The binder covers a largely polar surface on an ester cyclase from Lacinutrix, running from a helical stretch across loops rich in asparagine to the neighboring strands. Aspartates dot this surface, while leucine, isoleucine and proline offer small nonpolar patches.

The target sequence is: MKHLIYLFLALFVLASCQKDEDTLSKSENSEEHMNALDEDLLRNTIASIAASWNTNDPSLFNSHTSVDIIRNTNGKRAANNQKEYDRTNRQPFLDAFPNFNVAITDTHIVGNIVYTNWTVSGTNIGEYRGNPPTGKDIKLHGISVWTFNDDGKLMQEDAYFDRLSLFQQLGYQEVPPLTQ

The starting design is a three-helix minibinder of 69 residues: MKSVKEKLLEVARFNGNIDETVEKIKSLESQYKESKDPEVKKALANAIELFKEVLKELREEKAKEEKKE

In silico complex, binder last:
């Protein structure tokens, strides 16, 4: 069923490219309109996922992601599905920082792959990674690479941020480097 | 087991969080204006009301502390 739908759409687009000048003009406008709609869909999906964090509403995440979504954080697998994403990633952050806020500050779209810059802020008033609350405010900058499937749902997010900076902002102790 | 509201009201114990709560509300309001999705707008409206309630509590607690001194 999916293959039949994509083959029909691909054939339709190819046929549109062989028409006269007026048809070419209409075909170009249709392609620009379809591209803008696809980009609007991706931007709206990313905004809904950010809103799921900002409102603590997992339904906004679940309706825009694949059930078997993959989350990688700083190059390491953090989740293999929606339930793990919520249990191991989103909910622990929101428990530790109930006023957590993410803002998408820049977005670049290349087909089904989206690159975002973002900022995160919050106040540590809950337990985080087994540590008592510190009362400290945090501000993080990061990037995410978002991979969408053919249905326009997010199937993978690779997020990168400076975790050492996060720990330093929280006041976590570090072992000093050995003297040389 | 604290609810999200109870955790947010605990922020009222940290006087330095008024500015952070104001910025959170501004961010949610900006997202509300930009969203075209009714379910997203509903979630944002609910969150905005919750954080405005938190902000009110933060300001009341700060006023009590200033009166104590």
């Amino acid at each position: 069923m999916k293959h039949l739908i994509y083959l029909f759409l691909a054939l339709f687009v190819l046929a549109s490219c062989q028409k006269d000048e007026d048809t070419l003009s209409k075909s170009e406008n249709s392609e620009e309109h379809m591209n803008a709609l696809d980009e609007d869909l991706l931007r709206n999906t990313i905004a809904s996922i950010a809103a799921s964090w900002n409102t603590n509403d997992p339904s906004l995440f679940n309706s825009h992601t694949s059930v078997d979504i993959i989350r990688n954080t700083n190059g390491k697998r953090a989740a293999n599905n929606q339930k793990e994403y919520d249990r191991t990633n989103r909910q622990p952050f929101l428990d530790a920082f109930p006023n957590f806020n993410v803002a998408i500050t820049d977005t670049h779209i290349v087909g089904n792959i989206v690159y975002t810059n973002w900022t995160v802020s919050g106040t540590n008033i809950g337990e985080y990674r087994g540590n008592p609350p510190t009362g400290k405010d945090i501000k993080l900058h990061g990037i995410s690479v978002w991979t969408f499937n053919d249905d326009g749902k997010l199937m993978q997010e690779d997020a990168y941020f400076d975790r050492l900076s996060l720990f330093q902002q929280l006041g976590y102790q570090e072992v000093p480097p050995l003297t040389q | 087991m604290k609810s999200v509201k109870e955790k947010l009201l605990e922020v009222a114990r940290f006087n330095g969080n008024i500015d952070e709560t104001v910025e959170k509300i501004k961010s949610l309001e900006s997202q509300y204006k930009e969203s075209k999705d009714p379910e997203v707008k509903k979630a944002l409206a609910n969150a905005i009301e919750l954080f405005k309630e938190v902000l009110k509590e933060l300001r009341e607690e700060k006023a009590k502390e200033e009166k104590k001194e």

Every structure and outcome here is computed, and none comes from a binding measurement.

The first candidate, K24L in the binder's second helix, is expected to be a far weaker binder than the starting design. The lysine hydrogen bonds to the backbone of target N54 and F100, and also to N101. Leucine's side chain can donate no such bonds, which may be why the variant has no reliably placed pose.

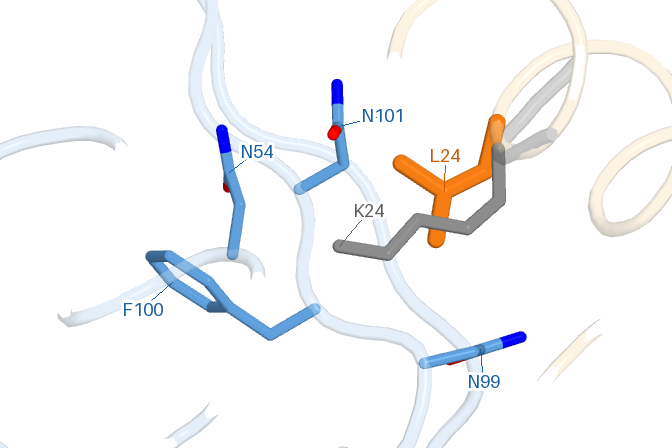
K24L laid onto the earlier design's pose, with the old side chain gray, the new one orange and target N54, N99, F100 and N101 blue. These views use one predicted model apiece and draw its polar contacts as dashes; a bond that most other predictions lack is treated as absent in the text.

L28T, one turn along the same helix, is computed to be strongly unfavorable. Leucine rests against target N54, whereas with threonine the binder's placement becomes uncertain. A shorter, beta-branched side chain may both reduce packing and destabilize the helix.

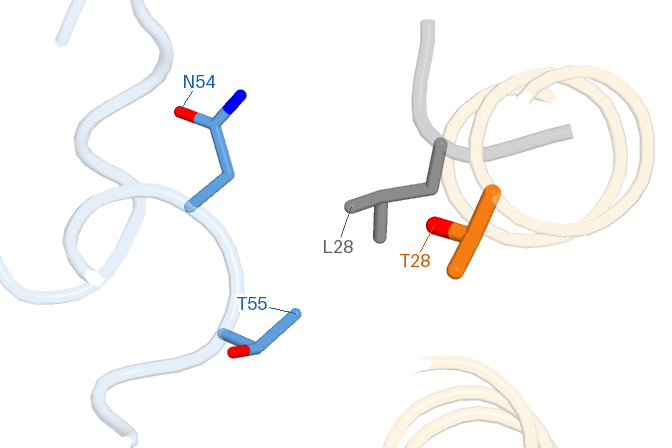
L28T beside target N54 and T55.

In the first helix, K7Q leaves predicted binding about the same. Lysine forms a salt bridge with target D95 and lies against P98, while glutamine only grazes D95. That salt bridge appears to contribute little, and the starting design stays.

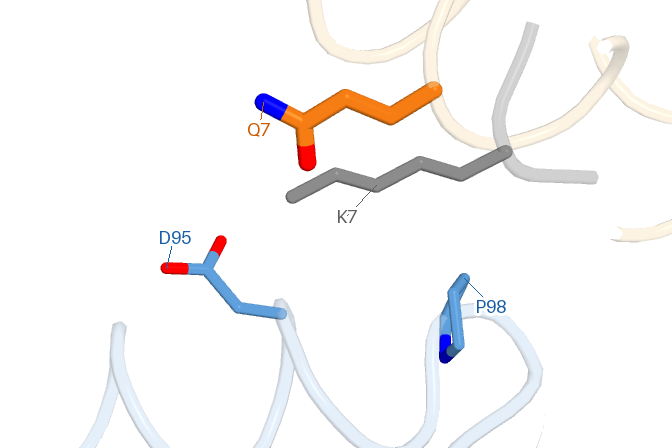
K7Q with target D95 and P98.

A43S, in the third helix, is computed to be favorable. Alanine touches only target T55. Serine keeps that contact, reaches D57 and L60, and hydrogen bonds to D57. Adding a donor with little extra bulk probably explains the gain, which comes even though binder K7 and L8 lose contact with target P98 and N99, respectively. The substitution is carried forward.

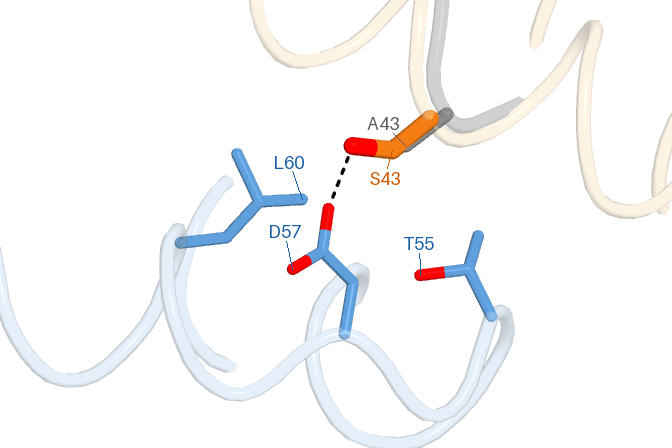
A43S among target T55, D57 and L60.

E10M, in the first helix, is computed to be neutral against this new best design. Neither glutamate nor methionine makes a lasting contact with the target, and the glutamate stays.

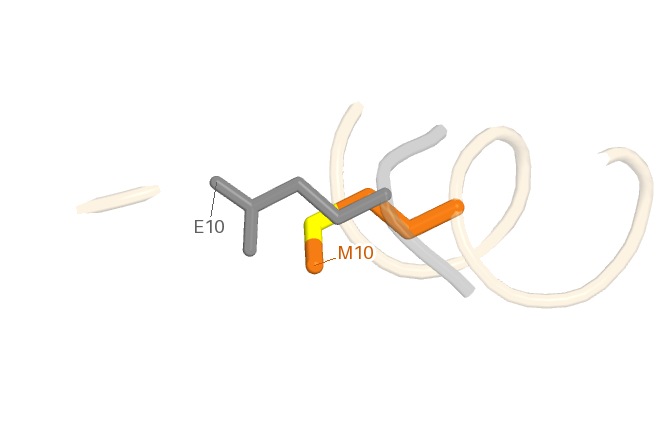
E10M, with no target residue near enough to be drawn.

With E20K in the second helix, the design is expected to be a stronger binder. Glutamate hydrogen bonds to target T123 but places its negative charge close to target D137. Lysine still lies against T123 and forms a salt bridge with D137, so the likely benefit is repulsion turned into attraction. Elsewhere, binder E39 gains contact with target L60 and a hydrogen bond to S63, while binder L8, F14 and S43 lose packing against target P98, I125 and L60, respectively. K20 joins S43 in the best design so far.

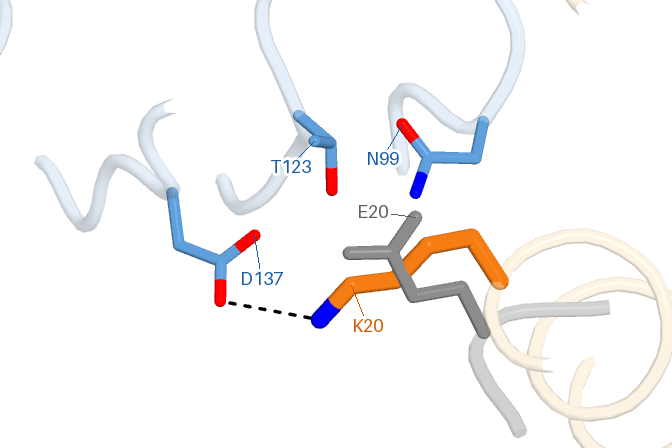
E20K with target N99, T123 and D137.

F14L+A47G, in the first and third helices, is computed to be unfavorable. Phenylalanine brushes target I125 and P133, and leucine holds neither. Glycine gives up most of alanine's packing against target T55. Binder S43 trades its own packing on T55 for a hydrogen bond, binder V40 leaves target A51, and binder L28 gains contact with target N54. Losing a methyl group and loosening the helix over T55 is a plausible cause, but the two substitutions cannot be judged separately.

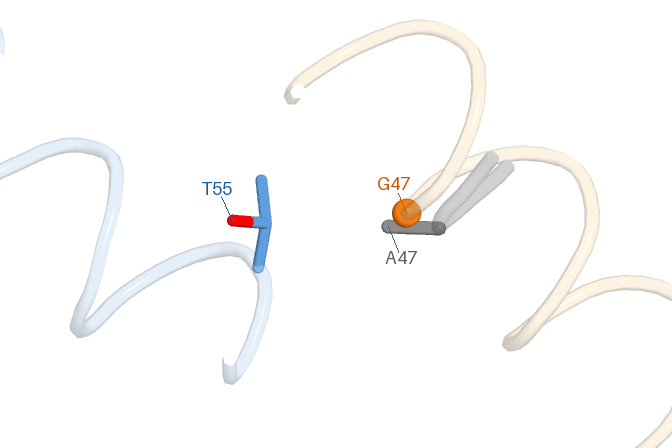
A47G next to target T55.

The candidate carrying V40A+L44Y, both in the third helix, is expected to be a stronger binder. Valine touches target S48, A51 and L60, of which alanine keeps only L60. Tyrosine retains leucine's contact with target T55 and extends to A51. In the preceding loop, binder D37 gains hydrogen bonds to target S48 and H64. Redistributing bulk may let that loop settle closer, though neither substitution can take the credit alone. Both are carried forward.

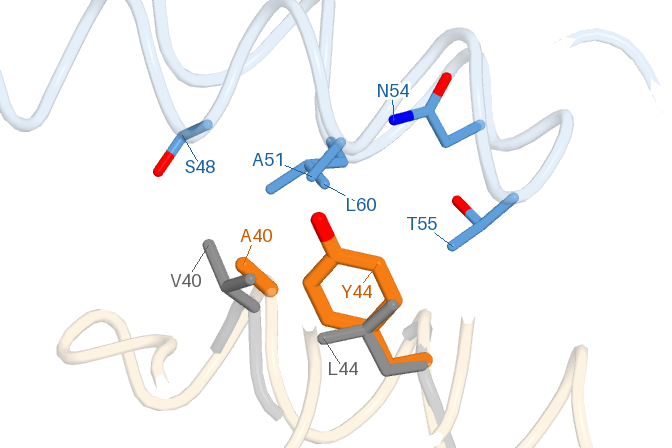
V40A+L44Y against target S48, A51, N54, T55 and L60.

S43L is expected to give a far weaker binder than the best design so far. Leucine touches target L60 as well as T55 and D57, but it cannot make serine's hydrogen bond to D57. The bonds from binder D37 to target S48 and H64, and from binder E39 to target S63, also disappear. The larger side chain probably props this end of the helix away while setting a nonpolar group against a carboxylate.

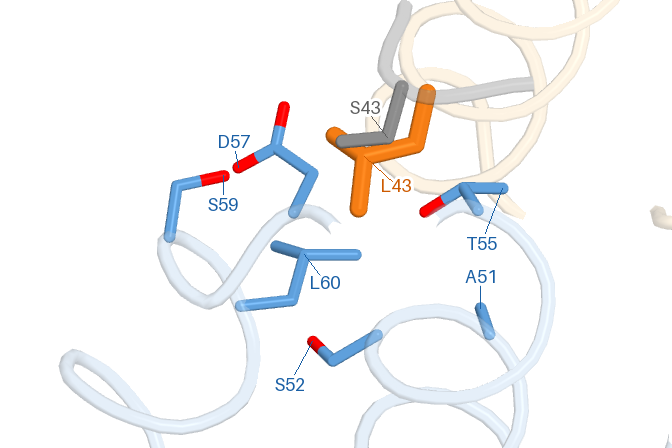
S43L surrounded by target A51, S52, T55, D57, S59 and L60.

N15P, in the first helix, makes little difference to predicted binding. Asparagine lies against target I125 and hydrogen bonds to its backbone, whereas proline has no persistent contact. That bond seems dispensable, and proline may be tolerated because it falls near the helix's end. The asparagine is kept.

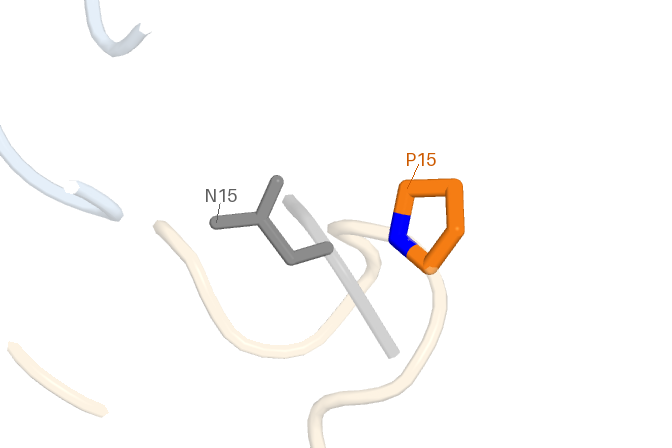
N15P with the old binder laid onto the new pose and no target residue close enough to show.

V4Q, early in the first helix, is computed to be neutral. Valine skims target N56 and glutamine meets it more fully, but the added contact brings no evident benefit and the substitution is not kept.

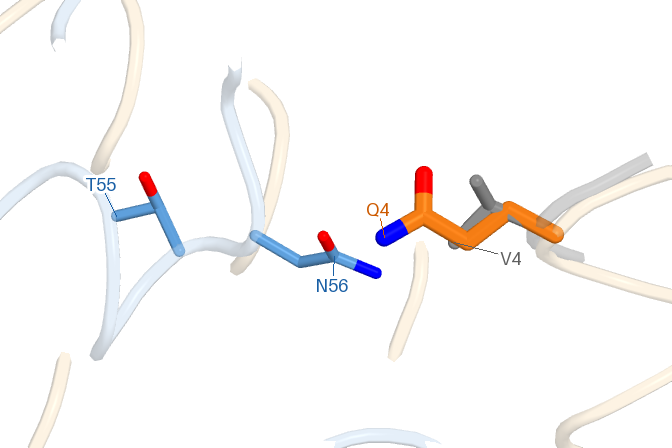
V4Q near target T55 and N56.

E10M, tried again on the current best design, leaves expected binding unchanged. As before, neither side chain engages the target steadily.

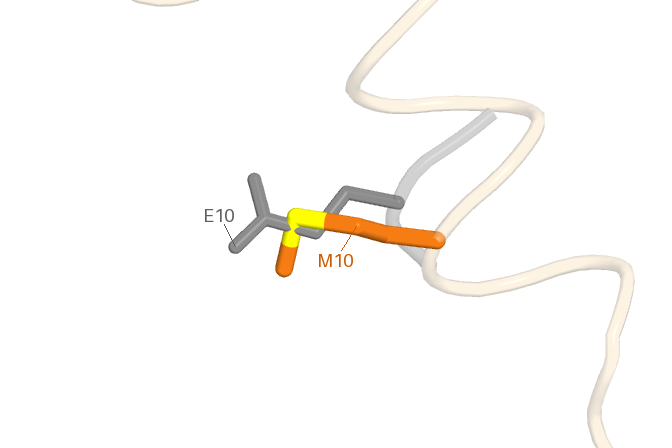
E10M in the updated design, with no target residue within drawing range.

N15V is also computed to be neutral. Valine preserves the packing against target I125 but lacks asparagine's hydrogen bond to its backbone. Together with the proline result, this suggests that little depends on either interaction.

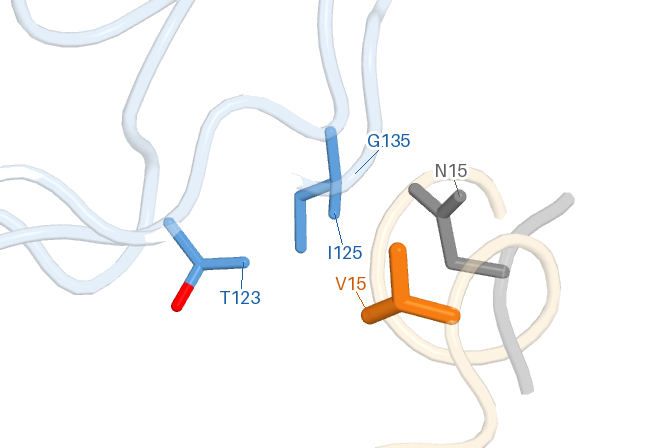
N15V with target T123, I125 and G135.

S43H is computed to be strongly unfavorable. Serine's fit against target T55 and D57 gives way to a complex with no dependable pose. Histidine can form hydrogen bonds, but its ring is probably too large here, as leucine appears to be.

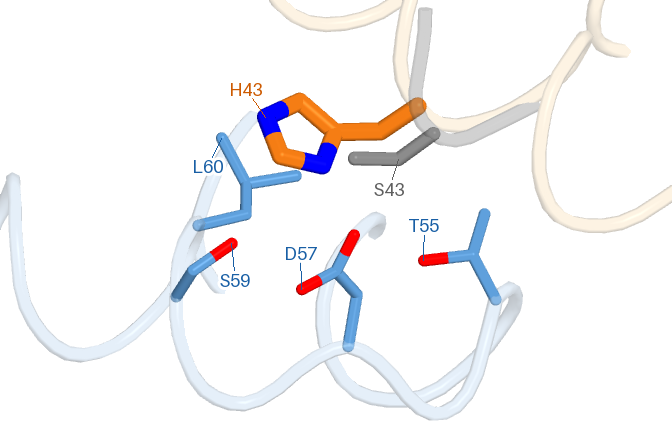
S43H beside target T55, D57, S59 and L60.

K24R+Q31E, both in the second helix, yields what is expected to be a weaker binder. Arginine keeps lysine's hydrogen bonds to the backbone of target N54 and F100 and adds one to that of N99. Glutamate loses glutamine's bonds to target N54 and N101. New packing of binder K7, V11 and F14 against target P98, N99 and G135, respectively, does not rescue the pair. Replacing an amide with a carboxylate that cannot donate hydrogen bonds may be the cost, but arginine could contribute too.

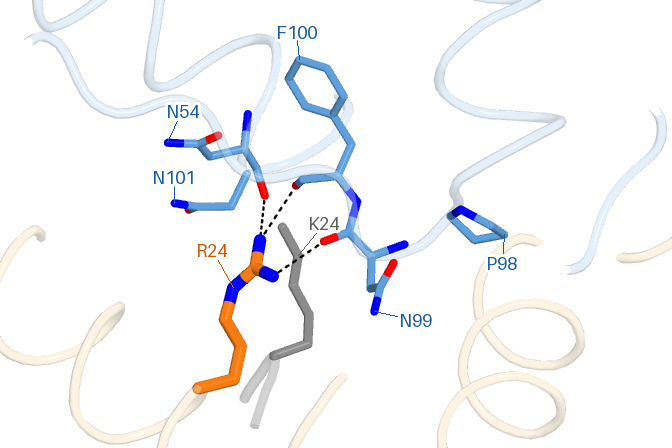
K24R with target N54, P98, N99, F100 and N101.

With S43G, the design is expected to be a far weaker binder. Glycine has no side chain to rest on target T55 or bond to D57, and no well-defined pose emerges. It may also make the helix too flexible. Since alanine is tolerated here, the position seems to need a side chain, but a small one.

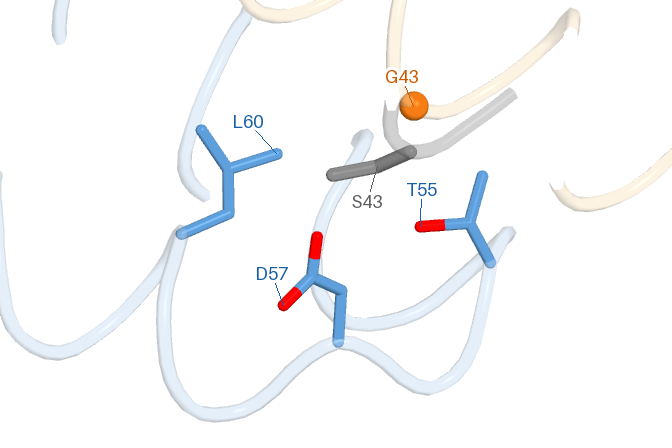
S43G facing target T55, D57 and L60.

V4Q+K33A, in the first and second helices, is computed to be neutral and is not adopted. This time glutamine does not keep even valine's faint contact with target N56, and binder position 33 has no steady partner before or after. Binder V11 loses its packing against target I125 with no apparent net penalty.

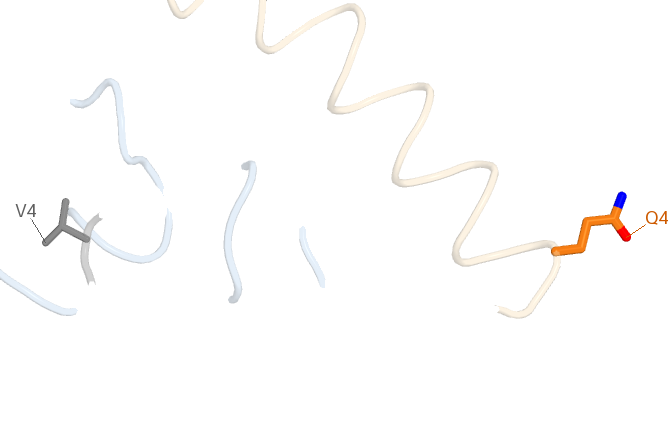
V4Q with the old binder laid onto the new pose and no target residue near enough to appear.

K20A is computed to be unfavorable. Alanine gives up the salt bridge to target D137 and only brushes N99. Because lysine outperforms both a neutral and an acidic residue here, its positive charge probably helps beyond simply removing a repulsion.

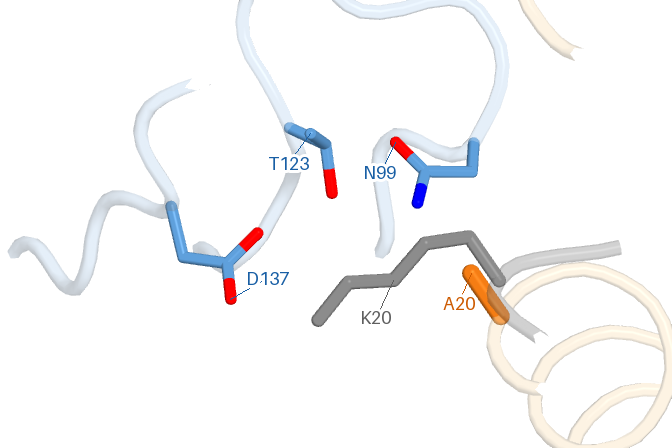
K20A with target N99, T123 and D137.

The best design overall carries E20K+V40A+A43S+L44Y. It is expected to be a far stronger binder than the starting design, and its interface is predicted with confidence.

Its sequence is: MKSVKEKLLEVARFNGNIDKTVEKIKSLESQYKESKDPEAKKSYANAIELFKEVLKELREEKAKEEKKE

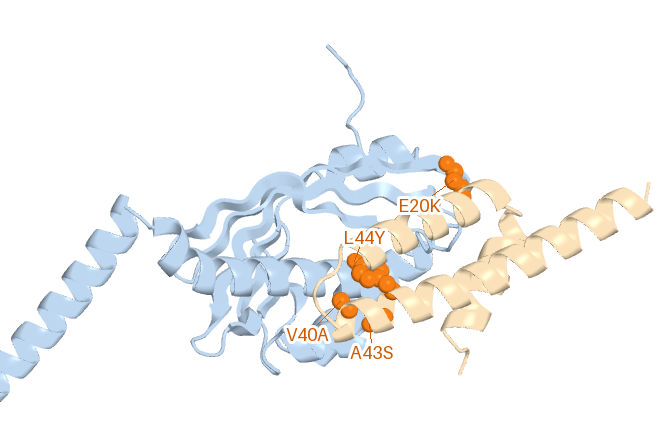
The whole final complex, with the target pale blue, the binder pale orange and the side chains of E20K+V40A+A43S+L44Y as orange spheres.

The predictions favor a binder that holds this target mainly through its second and third helices. On the second, they favor lysine at 20 opposite target D137, and lysine at 24 donating hydrogen bonds to the backbone of target N54 and F100. Leucine at 28 is preferred to threonine, and glutamine at 31 is worth keeping for its bonds to target N54 and N101, although it is tested only in a pair.

On the third helix, the clearest predicted preference is for a small hydrogen bond donor at 43, where serine meets target D57. Alanine at 40 with tyrosine at 44 covers target L60, A51 and T55, and goes with bonds from binder D37 to target S48 and H64. Alanine at 47 adds packing on target T55. Binder positions 4, 7, 10, 15 and 33 appear indifferent to the substitutions tried. The predictions argue against bulk or glycine at 43, a neutral or acidic residue at 20, leucine at 24, and the pairs F14L+A47G and K24R+Q31E.